Refining a minibinder against bacterial GreA

The target is GreA, a bacterial transcription elongation factor.

Target sequence: MDYVYLTKKGFDSLKKELNDLKFNIRPGISAKVAAAREHGDLKENAEYHAAREELSLTETKIQQLQDRLARARVIDEKEISKDVVSILNTVLVQDMKNNKEYKYILVSAEEADIRQDKISIASPVGRGLLGKKVGDLTEIEVPAGKLKYKILSIE

Starting design: RRRRYNQYQFDALLLAYQRIRNLREEIRELRRSSRRDRRRLRRYERELRRLEREFEERLREWERQ

Backbone model:
């Protein structure tokens, strides 16, 4: 069974996105479809077909969000362990090639945000950090080659 | 299948962002040193703009999934 692990904030964010799609975005696209049909001519159908494609993509997104929310497990942030790297930990690592330090927050894919250093536990880097302890070395295969990180701290 | 490929793309984006941040710091250090070669500073600034454009394009593509 594939569960989706989320903070409360992550869960609420997905619910808001779903509601926006269902109650704001989808009705707007449905109006576009109706307007394109009122022009009448089958040769004008490019606008109609584009709007229908947009509606189809929106329906798929709605279904995906509903499915993820149905499988969601909300994690209490107060119960997060610091013994081994797990979801919702903040991890300080050292790149063994250049000795630079990076701080990452491990999150579900839905909460990933590269600019805030929030990395997905499903990514190769995220998976390479999961389960590690302070002092551990991990080698992670990425498209550019191999990374070697040392775990400096877990919070 | 598609999810695993997307996660490799995520790490490539993460590493590209790290390169951008590192280069920004290098440029900052060069600007503080008024004795530094201005030709090298201009080269680094051009490379940073290129990396930022590539990163934004790749990030936008990744977010559409």
């Amino acid at each position: 069974m594939d569960y989706v692990y989320l903070t409360k904030k992550g869960f609420d964010s997905l619910k808001k996105e779903l509601n926006d799609l269902k109650f704001n975005i989808r009705p707007g696209i449905s109006a576009k479809v109706a307007a394109a049909r009122e022009h009448g001519d089958l040769k004008e159908n490019a606008e109609y077909h584009a709007a229908r494609e947009e509606l189809s993509l929106t329906e798929t997104k709605i279904q995906q969000l509903q499915d993820r929310l149905a499988r969601a497990r909300v994690i209490d942030e107060k119960e997060i362990s610091k013994d081994v790297v797990s979801i919702l930990n903040t991890v300080l690592v050292q790149d063994m090639k250049n000795n630079k330090e990076y701080k990452y927050i491990l999150v579900s894919a839905e909460e990933a945000d590269i600019r805030q250093d929030k990395i997905s536990i499903a990514s190769p880097v995220g998976r390479g950090l999961l389960g590690k302890k302070v002092g551990d070395l991990t080698e992670i295969e990425v498209p550019a080659g191999k990374l070697k990180y040392k775990i400096l701290s877990i919070e | 299948r598609r999810r695993r490929y997307n996660q490799y793309q995520f790490d490539a984006l993460l590493l590209a962002y790290q390169r951008i941040r590192n280069l920004r710091e290098e440029i900052r250090e060069l600007r503080r040193s008024s004795r530094r070669d201005r030709r090298r500073l201009r080269r680094y600034e051009r490379e940073l703009r290129r990396l930022e454009r590539e990163f934004e394009e790749r990030l936008r593509e990744w977010e559409r999934q």

All effects on binding described here, like the structures themselves, come from a model that predicts structure, and none is measured in the laboratory.

The 65-residue binder lays its first helix along the target. At one end, Gln7 and Asp11 hydrogen-bond to target Ser123. In the middle, Phe10, Leu14 and Leu15 cover a hydrophobic surface that includes target Ile114, Ile119, Val142 and Leu147. Farther along, Gln18 and Asn22 hydrogen-bond to target Tyr104 and Tyr102, respectively, and Arg21 pairs with target Asp117. The second helix sets Phe55 against target Ile114 and Glu56 against target Arg115.

Each step mutates the incumbent, the best binder design so far.

1. Q7L, D11L and N22Y give a far poorer predicted binder, so the starting design stays. Leucine cannot make the side-chain hydrogen bonds of Gln7 and Asp11 around target Ser123, and tyrosine is much bulkier than the Asn22 that bonds to target Tyr102. The variant cannot be placed reliably on the target, so the cause is uncertain.

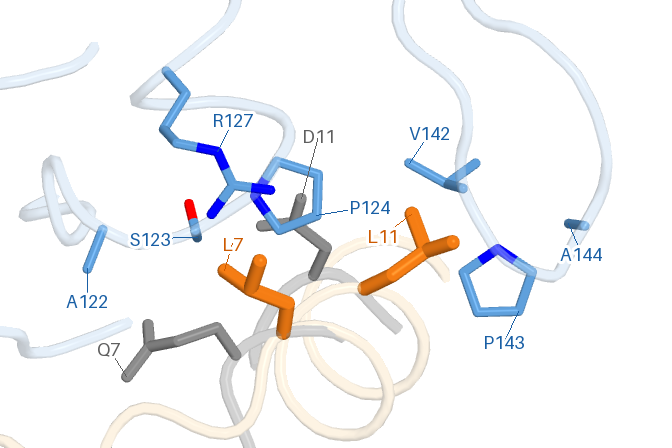
D11L and Q7L are overlaid on the incumbent's pose near target Ser123 and Pro124, with old side chains gray, new ones orange and target residues blue. Each close-up shows one of several predicted models, with close polar atoms joined by dashes; the description keeps to bonds found in a majority of the models.

2. With D11Q, Y17L and R21Y, the design comes out far behind in the prediction. In the incumbent, Asp11 bonds to target Ser123 and the Val125 backbone, Tyr17 lies against target Ile114 and Arg115, and Arg21 forms a salt bridge with target Asp117. Disturbing these separate sites together may explain why no dependable binding mode emerges.

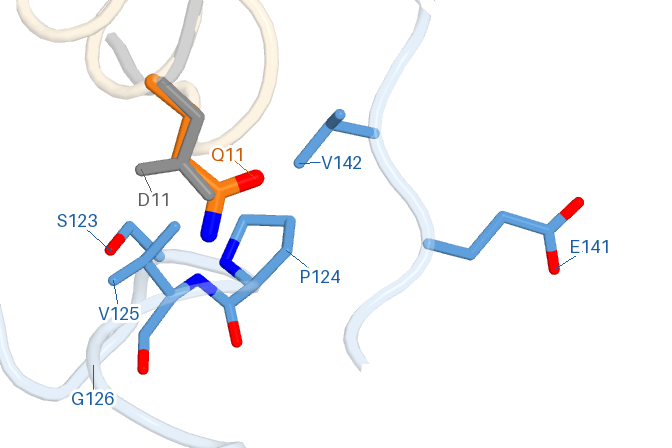
D11Q is overlaid on the incumbent's pose beside target Ser123, Pro124 and Val125.

3. The pair Q7G and L15S is inferior by the score. Glycine gives up the hydrogen bonds of Gln7 to target Ser120 and the Ser123 backbone. Serine only grazes target Val142 and Ala144, whereas Leu15 rests on target Val142 and Leu147. New contacts nearby, such as Ala12 against target Pro143, apparently do not compensate.

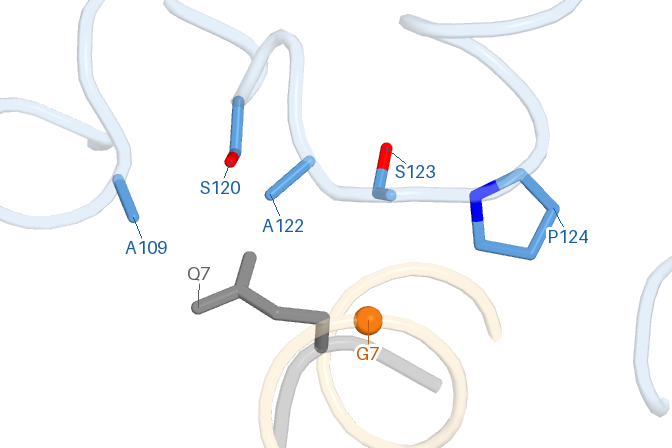
Q7G is shown with target Ser120, Ala122 and Ser123.

4. R4H and L14P make a much poorer predicted binder. Arg4 has no stable contact to lose, but Leu14 sits on target Tyr104 and Ile119. Proline removes much of that hydrophobic bulk and tends to break helices, making it the likelier reason that the variant's placement is unreliable.

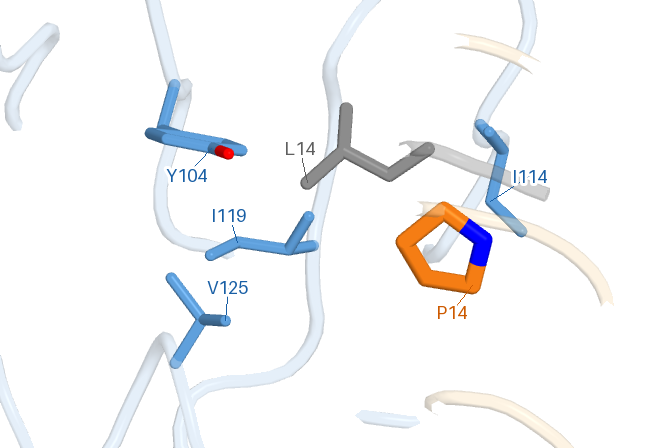
L14P is shown with target Tyr104, Ile119 and Val125.

5. Y8D, L13I and L15A together are far inferior by the score. The original residues all touch nonpolar parts of the target: Tyr8 meets Pro124 and Pro143, Leu13 meets Ile114, and Leu15 meets Val142 and Leu147. Adding charge and removing bulk probably suit this surface poorly, though there is no trustworthy complex to inspect.

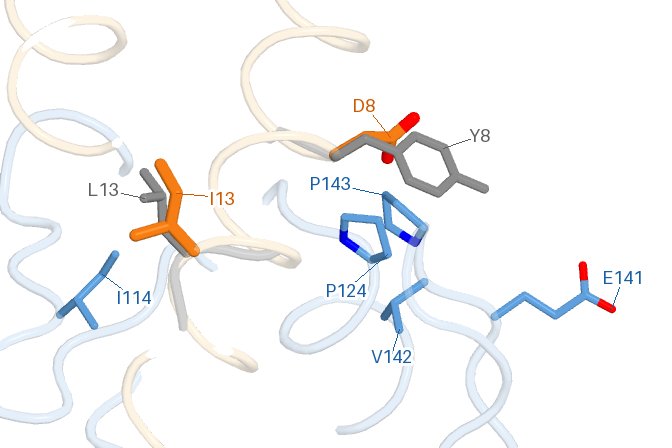
Y8D and L13I appear with target Ile114, Pro124 and Pro143.

6. Combining R4Y with L15S puts the design behind in the prediction. Its position on the target is uncertain. Since Arg4 makes no lasting contact and L15S also features in step 3, losing the leucine against target Val142 and Leu147 is a plausible cause.

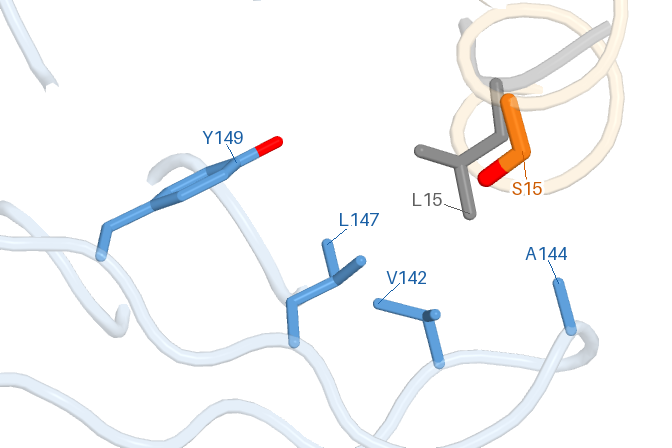
L15S appears with target Val142, Ala144 and Leu147.

7. Q18N alone yields a better predicted binder, which becomes the incumbent. Like the glutamine, Asn18 leans on target Tyr102 and hydrogen-bonds to target Tyr104. The contacts do not explain the gain, although a shorter amide side chain may give up less freedom when held in place.

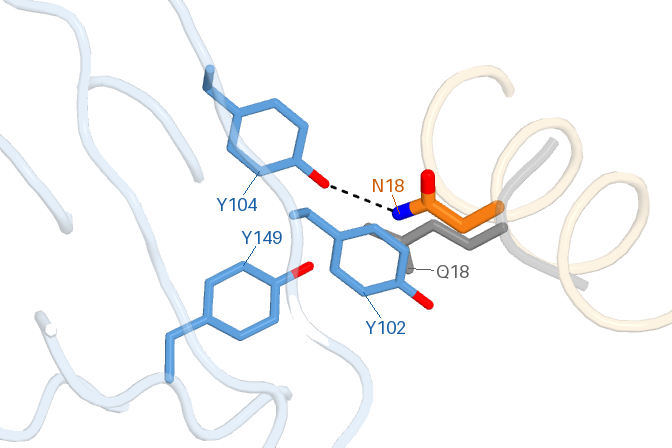
Q18N is shown with target Tyr102, Tyr104 and Tyr149.

8. R3S and D11A come out ahead in the prediction, and both are carried forward. Arg3, in a loop, only brushes target Gln64, and Ser3 has no persistent partner. Ala11 loses the aspartate's hydrogen bonds but still touches target Pro124 and Val142, while Ala12 now reaches target Pro143. Burying a charge among these nonpolar residues may cost more than the bonds repay, though D11A is not tested alone.

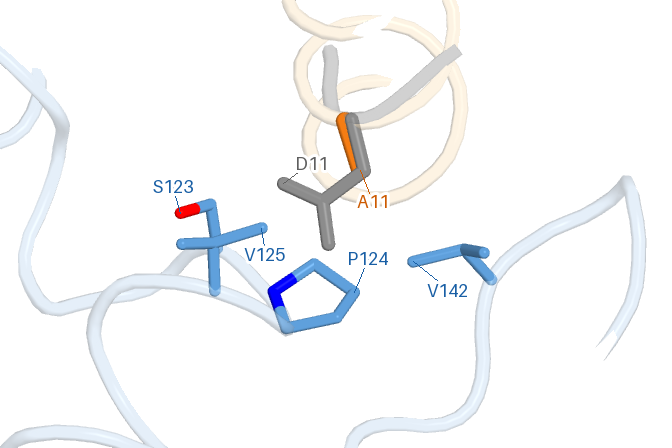
D11A is shown with target Ser123, Pro124, Val125 and Val142.

9. Q7E is about level by the score, and the incumbent stays. Glutamate keeps the glutamine's hydrogen bonds to target Ser120 and the Ser123 backbone, along with its contact with target Ala122. Both side chains accept hydrogen bonds and have similar reach, so the charge seems to matter little.

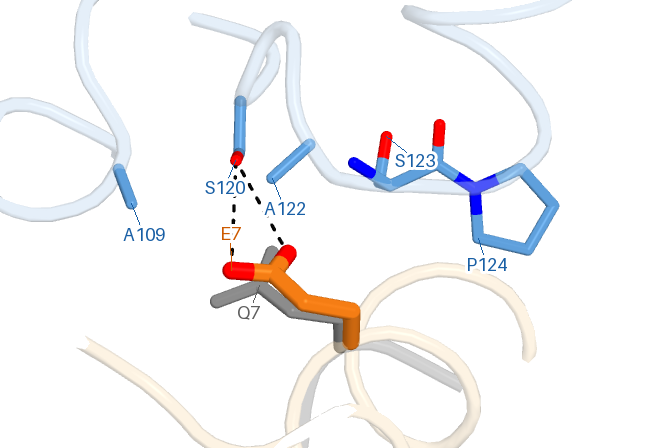
Q7E appears with target Ser120, Ala122 and Ser123.

10. L15K with N22H falls far behind in the prediction. Lysine brings a charge to the position facing hydrophobic target Val142 and Leu147, and histidine may not reproduce the bond from Asn22 to target Tyr102. Either could account for the lack of a credible bound arrangement.

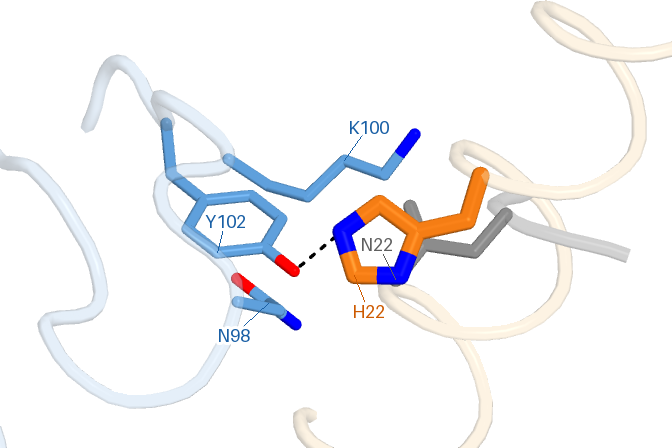
N22H appears with target Asn98, Lys100 and Tyr102.

11. The variant with Y5E, Q7E and L15V is superior by the score and takes over as incumbent. Position 5 has no stable target contact before or after, and Glu7 preserves the glutamine's bonds. Val15 stays on target Leu147 but leaves target Val142. Because Q7E alone changes little, the gain may involve the other mutations, but the contacts do not show how.

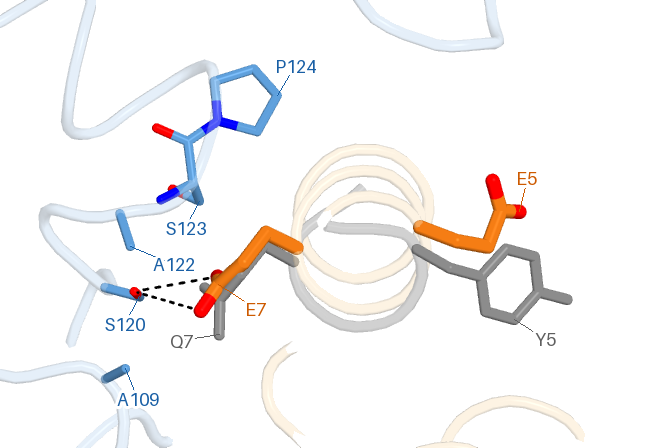
Q7E and Y5E are shown with target Ser120, Ala122 and Ser123.

12. E7W, Y8M and E25A produce a better predicted binder, and all three are kept. Trp7 trades hydrogen bonds for broader packing, reaching target Ala109 and Ala112 as well as Ser120, Ala122 and Ser123. Met8 retains the tyrosine's current contacts with target Val142 and Pro143 and adds target Pro124. Ala25 gives up a salt bridge to target Lys100. Wider nonpolar coverage plausibly outweighs the lost polar interactions, but no single mutation can take the credit.

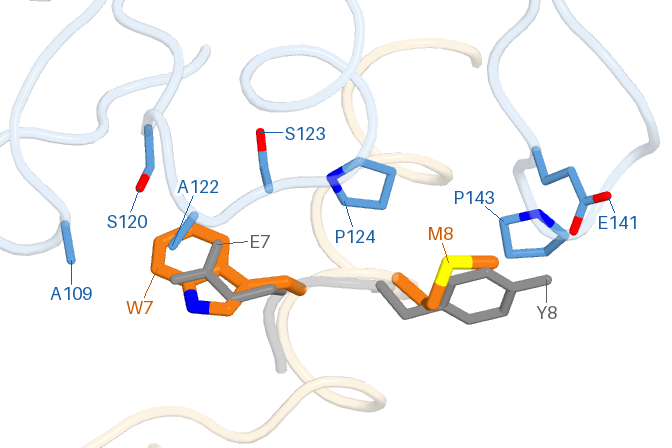
E7W and Y8M are shown with target Ala109, Ala122, Pro124 and Pro143.

13. N18Q, N22P and F55Y leave the design far inferior by the score. Gln18 keeps the asparagine's contacts, though it reverses step 7. Pro22 loses the bond to target Tyr102, and Tyr55 only skims target Ile114, where Phe55 packs. Tyr17 and Glu56 also lose their polar links to target Arg115, which suggests a wider shift, perhaps from proline distorting the helix.

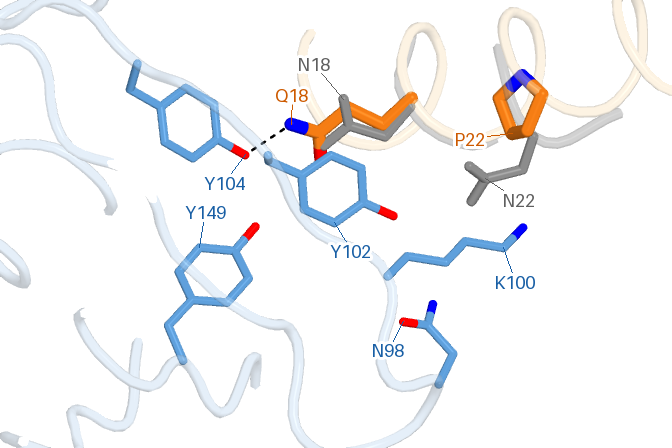
N18Q and N22P appear with target Lys100, Tyr102 and Tyr104.

14. R21L roughly ties with the incumbent in the prediction and is not adopted. The salt bridge to target Asp117 disappears, and leucine finds no steady partner. Leu13 also leaves target Ile114, and Tyr17 loses its bond to the target Arg115 backbone. Gains elsewhere may offset this: Leu14 reaches target Ile114, Asn18 bonds to target Tyr149, and Asn22 settles against target Tyr102.

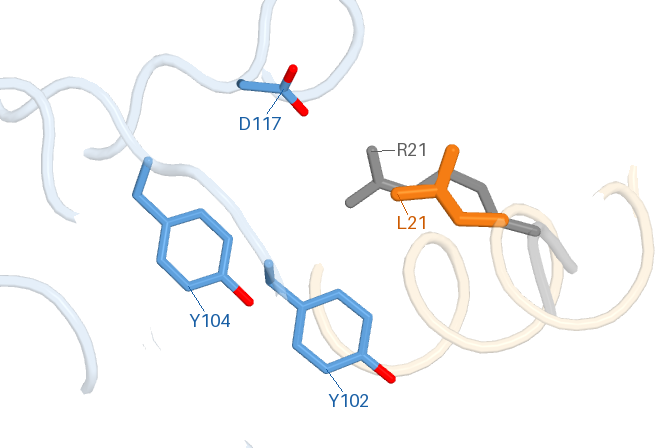
R21L appears with target Tyr102, Tyr104 and Asp117.

15. W7M, M8R and V15A result in a far poorer predicted binder. They remove the broad ring beside target Ala109 and Ala112, put a charge near target Pro124 and Val142, and shorten the side chain on target Leu147. Weaker hydrophobic packing is a reasonable guess, as the variant has no reliable placement.

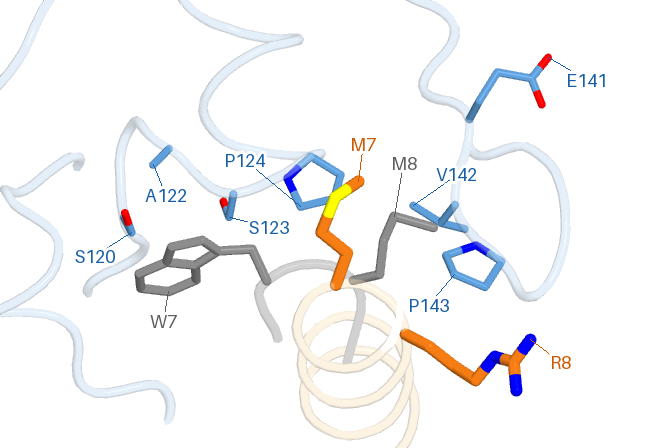
W7M and M8R are shown with target Ala122, Pro124, Val142 and Pro143.

16. F10Y, L14F and R21K come out behind in the prediction, leaving the incumbent in place. Tyr10 lacks the phenylalanine's contacts with target Ala112 and Ile119. Phe14 extends to target Leu147 and Tyr149, and Lys21 keeps the salt bridge to target Asp117 while touching target Tyr102. Neighbors both gain and lose contacts, with Met8 leaving target Pro124 and Leu13 leaving target Ile114. The larger rings may seat the helix less comfortably.

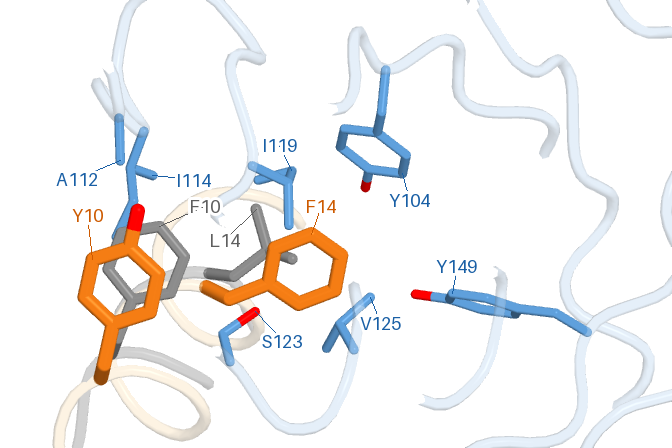
L14F and F10Y are shown with target Tyr104, Ala112, Ile119 and Tyr149.

The best design overall comes from step 12 and is a far better predicted binder than the start, with a confidently modelled interface. Relative to the start, it carries R3S, Y5E, Q7W, Y8M, D11A, L15V, Q18N and E25A.

Final design: RRSRENWMQFAALLVAYNRIRNLRAEIRELRRSSRRDRRRLRRYERELRRLEREFEERLREWERQ

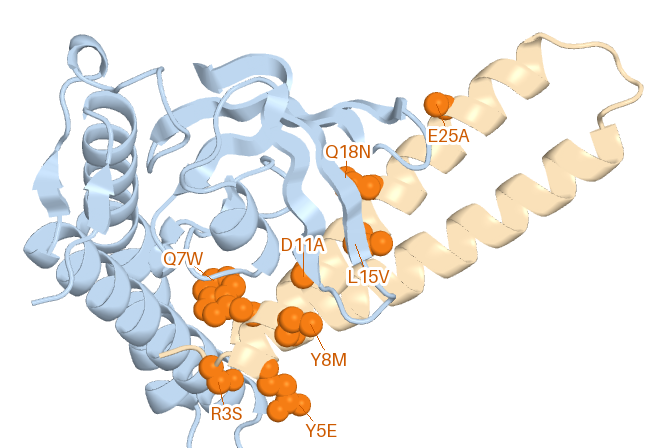
The final complex is shown with the target pale blue, the binder pale orange and the side chains that differ from the start as orange spheres.

For this target, the predictions favor an unbroken helix with a largely nonpolar face. They favor a broad aromatic at binder position 7, near target Ala109 and Ala112, and a flexible hydrophobic residue at 8 with a small one at 11, against target Pro124 and Val142. In the middle, Phe10 and Leu14 cover target Ile119, while position 15 is best served by valine or leucine against target Leu147. Most of these preferences are inferred from mutations made in groups.

Toward the edge, the predictions favor short amides at 18 and 22 that hydrogen-bond to target Tyr104 and Tyr102. Binder Tyr17, Phe55 and Glu56 hold the target loop at Ile114 and Arg115, whereas the salt bridge from Arg21 appears replaceable. The features to avoid, judging from the combinations that fall behind, are proline in the contact helix, charge at 8 or 15, very small residues at 15, and enlarging 10 and 14 together.